# Editing an antibody Fv against a polyhydroxyalkanoic acid system protein

The target is a polyhydroxyalkanoic acid system protein from Gammaproteobacteria, possibly a single domain of it: MSQISVERSHSLGLETARAKVGALAEKLTRDYGVECRWEGDTLQFSRTGVDGRIEVGEDKVRVDATLGFFFSALSSQIEHEIEKKLDKALQA

Starting Fv, numbered sequentially along each chain: VH: EVQLQESGPSLVKPSQTLSLTCSVTGVSITRGWWNWIRKFPGNKFEYMGYITYRRSTYYNPSLKSRISFTRDTSKNQFYLKLNSVTTEDTATYYCAILEDGIWGAGTTVTVSS VL: DVVMTQSPVSLPVSLGDQASISCRSSQSLLLPFGFTFLHWFLQKPGQSPKLLIYKASNRFSGVPDRFSGSGSGTDFTFKISRVEAEDLGVYFCFQTYQNVYTFGGGTKLEIK

The predicted pose of the binder on its target:
């Protein structure tokens, strides 16, 4: 199994950042077949082979994920894509 | 060597609850994705869902509120309960780690009066 | 749900023949980064399912190189270059692209 951990600072505030992460969640559901659920300000996402969360705060967003065998060969590519999407989504 | 073994009743009456156990050896269930699949007569497989190591669950919508999964890490087991069974639930039930290609041998459950 | 259509239902062969099995999905199984979450397994009577090919074209550990898979999007093919007696059984495709995961109806590989 592989682990991904990515954190980014932002100046959007909690409400705006949460909305941006919510929009990303809709894309994840559509494009990757994950199930997403909010628990407070943390978005849980899961499918067989992928399990993780996005913690949204006032000035930072943190993504943690565990990848199973079918995904783990590309964990660095997936991590870089997460970094890119967070950087784009969190721009003010 | 990782092994999965299903156990439970072979005969259940209609309207009762089917309870099955998957016993896991060779790896801890505190990691991974733990799946239930069933095979109907006629080579028809149906994915039932999974429970994760963090107790997150997915259930096939066709089984809706009839199904639940739980686990017991001290026994290294995970469980299936299927409520209100009918003859259409007659199948061989498998537990599996799909990405590792590891399936149990299956347990055949007949639902009959 | 993603519908998986597998053909033929039965495939009679002689030992040493090439075998080819088709699987078609009702929607694309392609994920970003070129992942294709279509897999093939074999089940013999009284035995556990055995994973052979994962992500369309990757042979699982311990699977002989006479087994291969190909395809992308919605059309997938599984091939055995030279059938041996140990290859007989029922072959299934299945997708883990999105929940609920679904399976083809199976192809029985049997001797003529």
């Amino acid at each position: 199994m592989s682990q991904i951990s990515v954190e980014r600072s932002h100046s959007l505030g909690l409400e705006t950042a949460r909305a941006k992460v919510g929009a990303l969640a809709e894309k994840l559901t559509r494009d990757y077949g994950v199930e997403c659920r909010w628990e407070g300000d943390t978005l849980q996402f899961s499918r067989t082979g992928v399990d993780g969360r996005i913690e949204v705060g006032e000035d930072k967003v943190r993504v943690d994920a565990t990848l199973g065998f079918f995904f783990s060969a590309l964990s660095s590519q997936i991590e870089h894509e997460i970094e890119k999407k967070l950087d784009k989504a969190l721009q003010a | 060597e990782v092994q999965l073994q299903e156990s439970g009743p072979s005969l259940v009456k209609p309207s009762q609850t089917l309870s099955l156990t998957c016993s896991v050896t060779g790896v801890s269930i505190t990691r991974g994705w733990w799946n239930w699949i069933r095979k109907f007569p006629g080579n028809k497989f149906e994915y039932m869902g999974y429970i994760t190591y963090r107790r997150s669950t997915y259930y096939n919508p066709s089984l809706k509120s009839r199904i639940s999964f739980t686990r017991d890490t001290s026994k290294n087991q995970f469980y299936l309960k299927l409520n209100s069974v009918t003859t259409e639930d007659t199948a061989t039930y498998y537990c599996a780690i799909l990405e590792d290609g590891i399936w149990g041998a299956g347990t055949t459950v007949t639902v009959s009066s | 749900d993603v519908v998986m259509t597998q053909s033929p239902v039965s495939l009679p062969v002689s030992l040493g023949d090439q075998a080819s099995i088709s699987c078609r999905s009702s929607q694309s199984l392609l994920l970003p980064f070129g992942f294709t979450f279509l897999h093939w397994f074999l089940q013999k009577p009284g035995q556990s399912p055995k994973l052979l090919i994962y992500k369309a074209s990757n042979r699982f550990s311990g699977v002989p190189d006479r087994f291969s898979g190909s395809g992308s999007g919605t059309d997938f093919t599984f091939k055995i270059s030279r059938v041996e007696a140990e290859d007989l059984g029922v072959y299934f495709c299945f997708q883990t692209y999105q929940n609920v995961y679904t399976f083809g109806g199976g192809t029985k590989l049997e001797i003529k």

All structures and changes in binding here are predictions, not measurements.

## 1. Heavy-chain R54->I

Predicted binding is weaker with R54->I, in CDR-H2. The arginine forms a salt bridge with target D51 and hydrogen bonds to Q44 and the G52 backbone, despite lying near positively charged R53. Isoleucine's side chain can supply neither charge nor hydrogen bonds, a likely cause, though the variant's placement is too uncertain to confirm it.

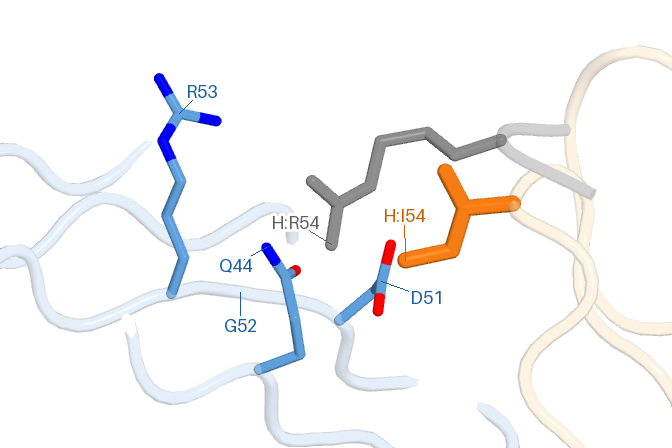
Heavy-chain R54->I near target Q44, D51, G52 and R53, with the old side chain gray, the new one orange and target residues blue. Here and below, any dashes link polar atoms that lie close in one sampled model; the discussion ignores those that don't recur across predictions.

## 2. Light-chain F33->W

F33->W, in CDR-L1, leaves predicted affinity about level. Phenylalanine lies against target helix residues Q77, I78 and E81; tryptophan trades Q77 for L74. Either ring seems to cover this surface adequately, and the parent sequence stays.

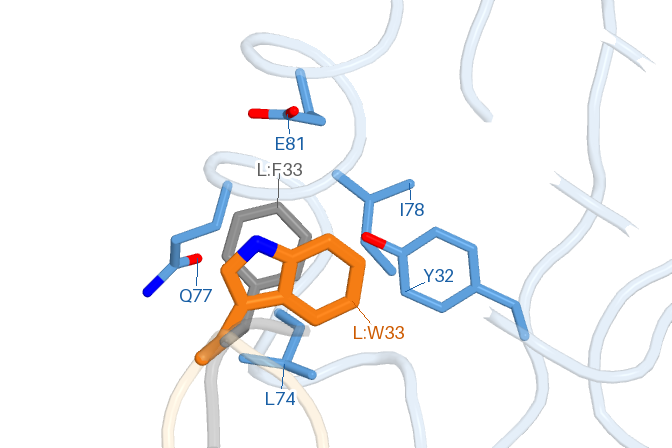
Light-chain F33->W with target Y32, L74, Q77, I78 and E81.

## 3. Heavy-chain R54->T; light-chain Y54->N, F60->Q, T96->I

These four edits bring a large predicted loss, with no reliable binding mode. They remove the arginine's salt bridge to target D51, the tyrosine ring against F69 and F70, and a phenylalanine that grazes F69. Light-chain T96 bonds to target R47 through its backbone, which isoleucine could in principle still do. No single edit can be blamed.

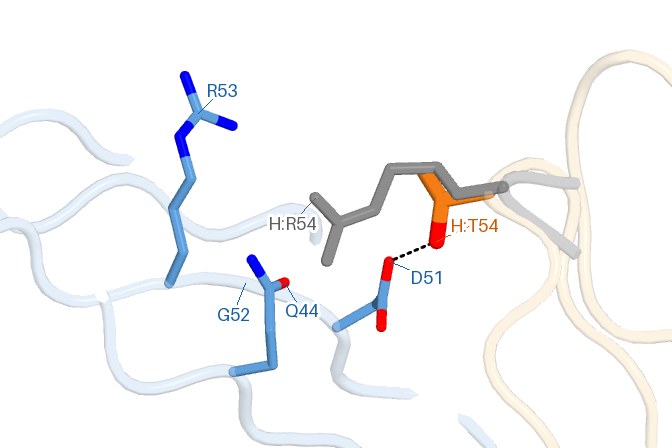
Heavy-chain R54->T with target Q44, D51, G52 and R53.

## 4. Heavy-chain S56->Y, E99->Y; light-chain K55->M, N99->Y

The combination comes out behind in the prediction. In the parent sequence, heavy-chain E99 hydrogen bonds to the target's F69 and F70 backbone, and light-chain K55 to that of F70, while the serine and asparagine make only glancing contacts. Disturbing those bonds or adding three bulky rings could be responsible, but the modelled complex is too uncertain to say.

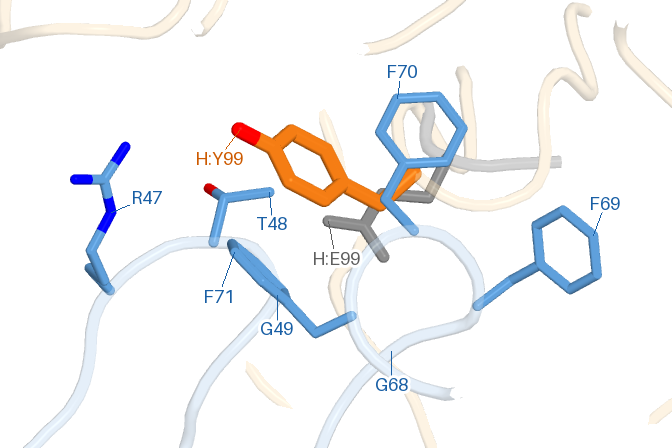
Heavy-chain E99->Y with target R47, T48, G49 and G68 through F71.

## 5. Light-chain Y54->R

With the framework edit Y54->R, the Fv is predicted to bind far more weakly. Tyrosine rests against target F69 and F70, and a flexible, charged arginine is probably a poor partner for these hydrophobic rings. The variant has no dependable modelled position.

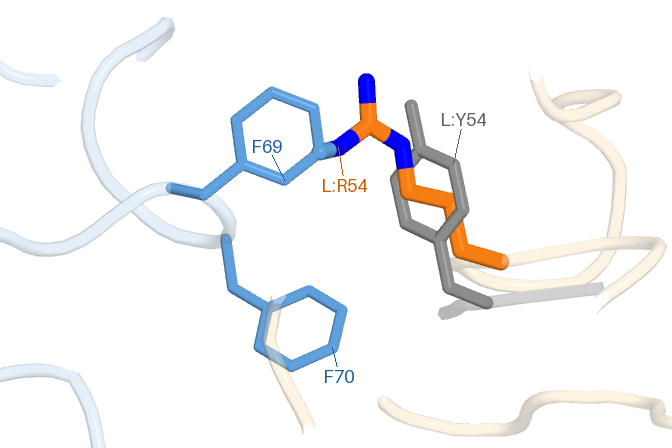
Light-chain Y54->R beside target F69 and F70.

## 6. Light-chain F35->M

F35->M, in CDR-L1, gives a predicted gain and joins the parent sequence. Phenylalanine touches only target L74, whereas methionine also reaches F71; a flexible chain may fit here more easily than a rigid ring. The heavy chain adjusts too: Y50 settles against target S46, and T52 takes over from Y53 in hydrogen bonding to target D51.

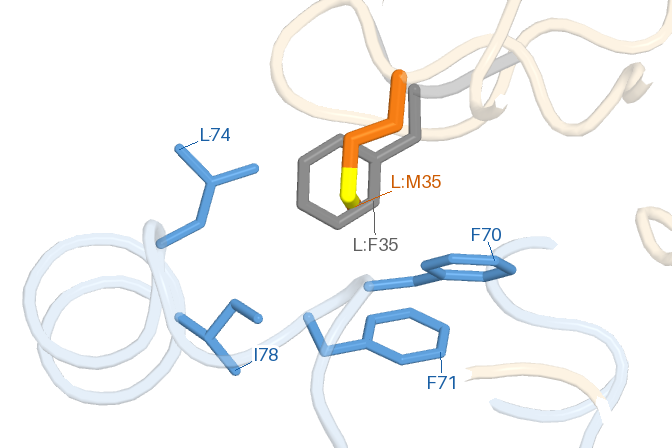
Light-chain F35->M with target F70, F71, L74 and I78.

## 7. Light-chain P32->F

Predicted affinity is lower after P32->F, in CDR-L1. Proline sits against target D31 and Y32; phenylalanine keeps Y32 but exchanges D31 for I78. Heavy-chain W33 and Y50 also lose backbone hydrogen bonds to target V50 and S46, respectively. Proline may hold the loop in a shape that helps seat the whole Fv.

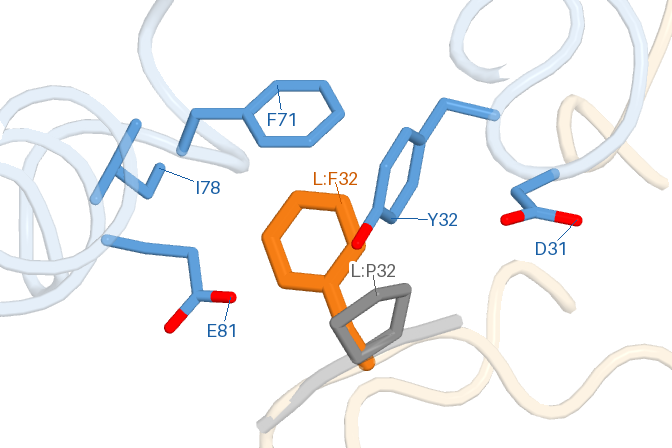
Light-chain P32->F with target D31, Y32, F71, I78 and E81.

## 8. Heavy-chain S56->Y, E99->L; light-chain F37->I, Y97->S

Together these edits produce a predicted loss. Heavy-chain Y56 gains contact with target R37, Q44 and S46, and light-chain I37 still meets F70 and F71. However, heavy-chain L99 cannot hydrogen bond to the target's F69 and F70 backbone, and light-chain S97 no longer bonds to R47. The lost polar contacts may outweigh the added surface, though no edit is isolated.

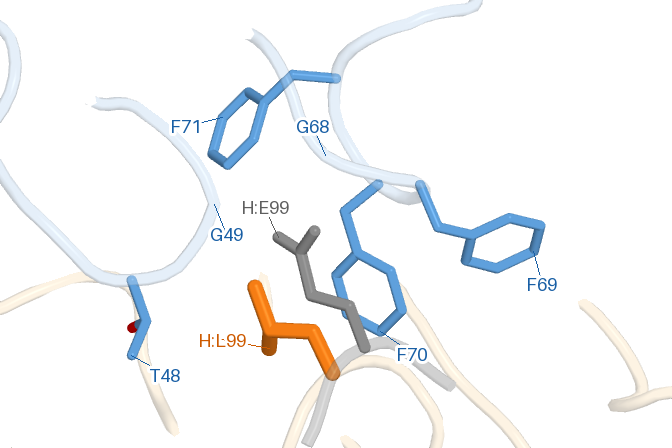
Heavy-chain E99->L with target T48, G49 and G68 through F71.

## 9. Light-chain K55->R

K55->R, in CDR-L2, comes out behind in the prediction. Both residues lie against target F70 and hydrogen bond to its backbone, so local contacts do not explain the result. The bulkier arginine may shift the Fv: the light chain gains contacts, while heavy-chain Y50, T52 and Y58 lose theirs with target S46, D51 and E35, respectively.

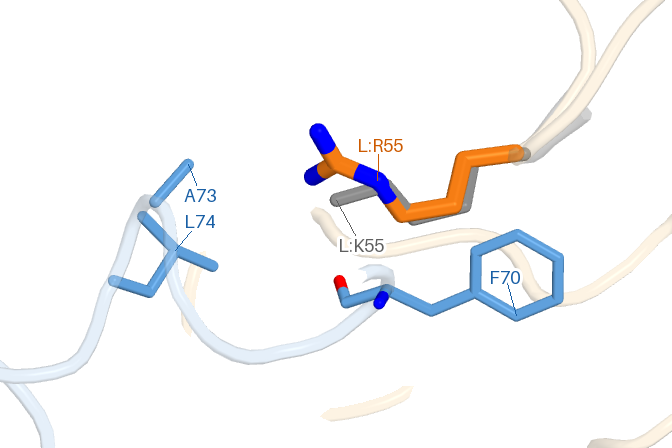
Light-chain K55->R with target F70, A73 and L74.

## 10. Heavy-chain W33->L

W33->L, in CDR-H1, causes a large predicted loss and leaves the binding mode unresolved. Tryptophan spans target M1, T48 through D51 and T66 through G68, and hydrogen bonds to the backbone at R47 and V50. Glycines such as G49 and G68 let a flat ring approach closely. Leucine is probably too small to cover this area, and its side chain cannot hydrogen bond.

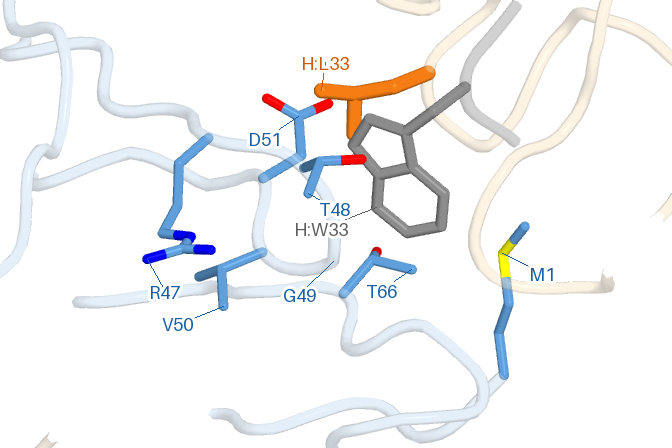
Heavy-chain W33->L with target M1, R47 through D51, and T66.

## 11. Light-chain M35->E

Predicted binding is essentially unchanged by M35->E. Glutamate keeps the contact with target L74 but gives up F71. That suggests methionine's earlier gain owes more to replacing the ring with a flexible chain than to touching F71. The parent sequence keeps methionine.

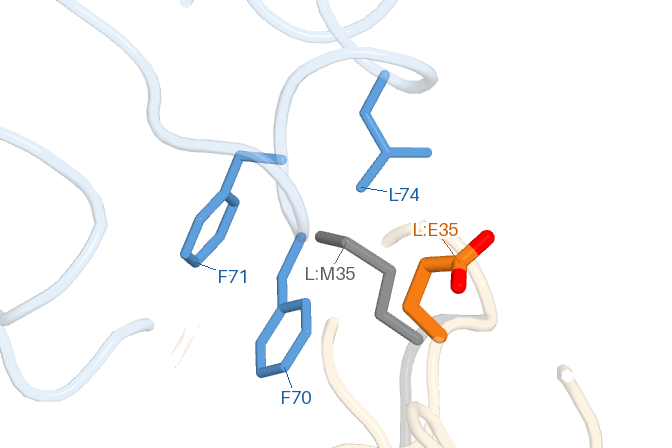
Light-chain M35->E with target F70, F71 and L74.

## 12. Heavy-chain Y53->P

The variant with Y53->P, in CDR-H2, is predicted to bind more tightly and becomes the parent sequence. Tyrosine by now has no persistent target contact, while proline nestles against target D51. Neighbouring heavy-chain R54 adds a hydrogen bond from its backbone to D51 and closes in on D51 and G52. Proline plausibly steadies the loop around that aspartate.

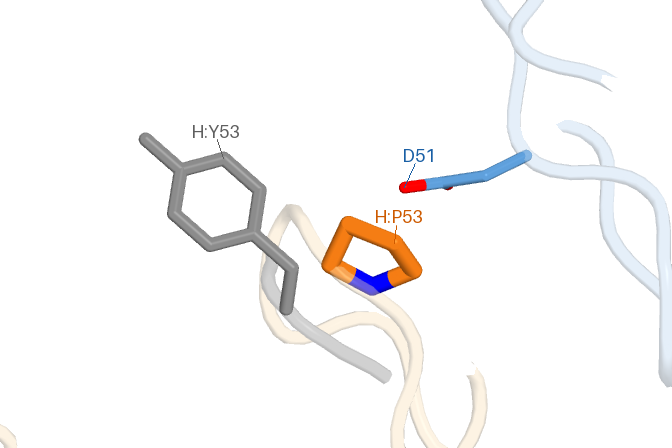
Heavy-chain Y53->P beside target D51.

## 13. Heavy-chain W33->Y

Predicted binding is weaker with W33->Y. Tyrosine still covers target M1 and T48 through D51, but its hydrogen bonds go to the backbone of D51 and T66 instead of R47 and V50, and it no longer lies across T66 through G68. It does less harm than leucine, suggesting that both aromatic character and ring size matter.

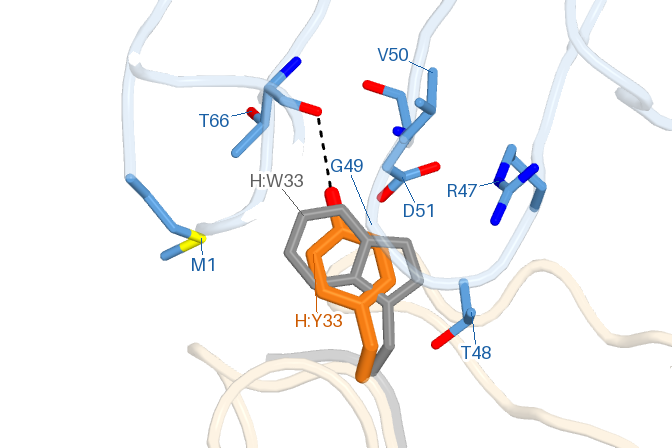
Heavy-chain W33->Y with target M1, R47 through D51, and T66.

## 14. Light-chain Y54->F

Y54->F makes no appreciable difference to predicted affinity and is not kept. Both rings contact target F69 and F70. Set beside the arginine variant, this suggests that the ring matters and the hydroxyl is dispensable.

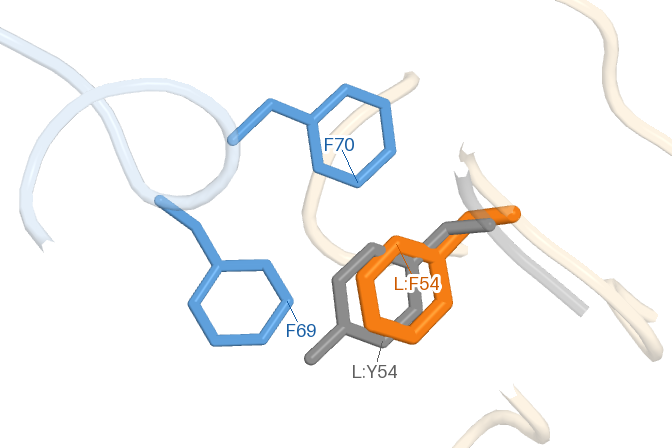
Light-chain Y54->F beside target F69 and F70.

## 15. Heavy-chain D100->G; light-chain L31->F, F37->L, V100->P

This set comes out ahead in the prediction, and all four edits enter the parent sequence. Light-chain F31 keeps leucine's contact with target Y32 and adds F71, while the smaller L37 only brushes R47, F70 and F71. The new glycine and proline have no lasting target contact but could reshape their CDR3 loops. Heavy-chain E99 draws closer to target G68 and F69, and heavy-chain R54 loses its hydrogen bonds to Q44 and G52, so those appear expendable here. The gain cannot be assigned to one edit.

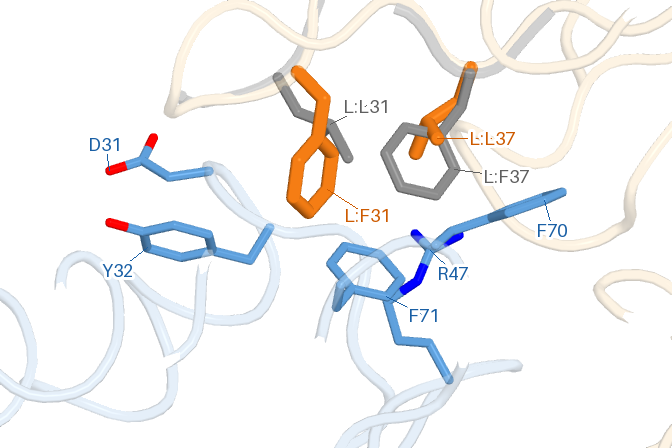
Light-chain L31->F and F37->L with target D31, Y32, R47, F70 and F71.

## 16. Light-chain T96->D

Predicted affinity is higher with T96->D, in CDR-L3, and the edit is carried forward. Threonine touches target T48 and bonds to R47 through its own backbone. Aspartate keeps that bond, adding a salt bridge to R47 and a hydrogen bond to T48. Light-chain Y97 and Y101 also gain hydrogen bonds, to the target's D31 backbone and T48, respectively. Pairing the arginine's charge is the likely benefit.

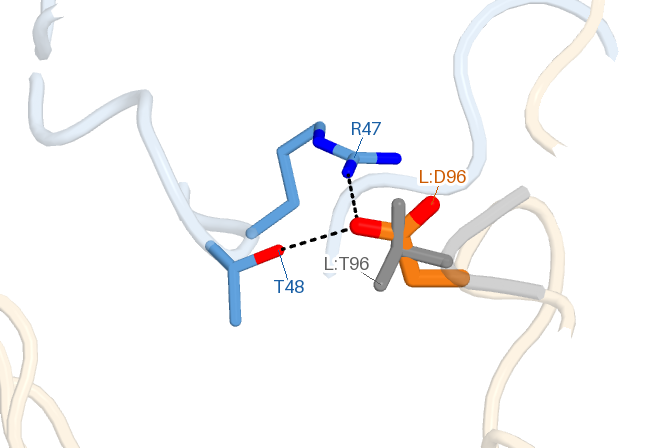
Light-chain T96->D with target R47 and T48.

## 17. Light-chain Y97->F

Y97->F, in CDR-L3, yields neither a predicted gain nor a loss. Tyrosine hydrogen bonds to the target's D31 backbone and leans on Y32. Phenylalanine drops the bond but lies against D31, Y32 and G33, which may compensate. Tyrosine stays.

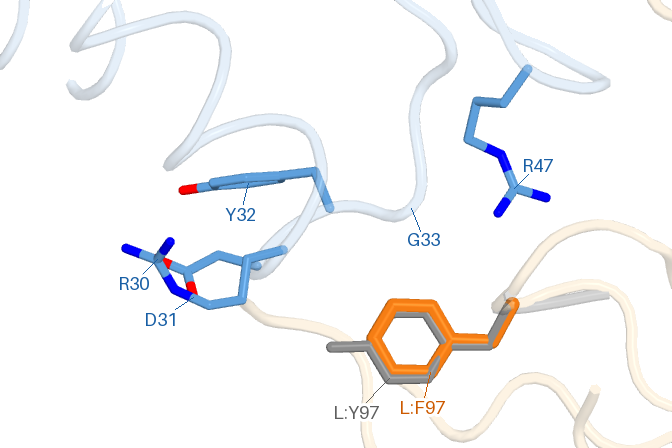
Light-chain Y97->F with target R30 through G33, and R47.

## What the predictions favor

The best design carries heavy-chain Y53->P and D100->G, plus light-chain L31->F, F35->M, F37->L, T96->D and V100->P. Its predicted binding is far stronger than the starting Fv's, and its interface is modelled with confidence.

Final sequence: VH: EVQLQESGPSLVKPSQTLSLTCSVTGVSITRGWWNWIRKFPGNKFEYMGYITPRRSTYYNPSLKSRISFTRDTSKNQFYLKLNSVTTEDTATYYCAILEGGIWGAGTTVTVSS VL: DVVMTQSPVSLPVSLGDQASISCRSSQSLLFPFGMTLLHWFLQKPGQSPKLLIYKASNRFSGVPDRFSGSGSGTDFTFKISRVEAEDLGVYFCFQDYQNPYTFGGGTKLEIK

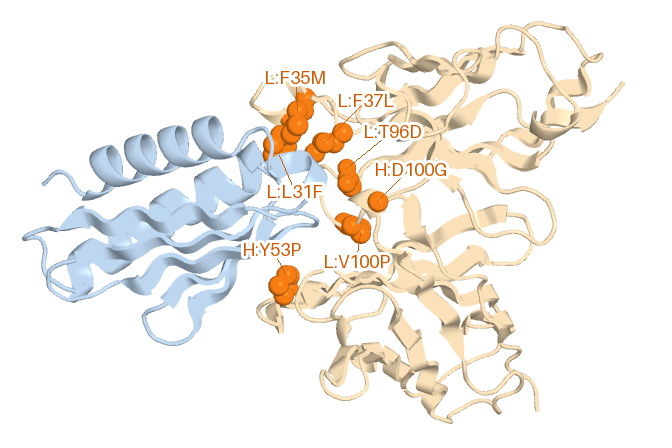
The final complex, with the target pale blue, the binder pale orange and side chains that differ from the start as orange spheres.

Along the target's S46 to D51 stretch, the predictions favor a broad ring surrounded by polar partners. Heavy-chain W33 supplies the ring, while heavy-chain Y50 and light-chain Y101 add hydrogen bonds. Target R47 suits an aspartate at light-chain 96, and target D51 suits heavy-chain T52, P53 and R54, although that arginine's original salt bridge is absent from the final model.

Target F69 and F70 call for an aromatic ring at light-chain 54, with their backbone hydrogen bonded by heavy-chain E99 and light-chain K55. Around target Y32, F71, L74 and I78, the favored CDR-L1 has proline at 32, either tested ring at 33 and a flexible chain at 35; F31 contributes contacts but was tried only in combination.

The predictions argue against shrinking heavy-chain W33, putting isoleucine at heavy-chain 54, placing arginine at light-chain 54 or 55, or replacing light-chain P32 with phenylalanine. Both variants that replaced heavy-chain E99 also fell behind, though each carried other edits.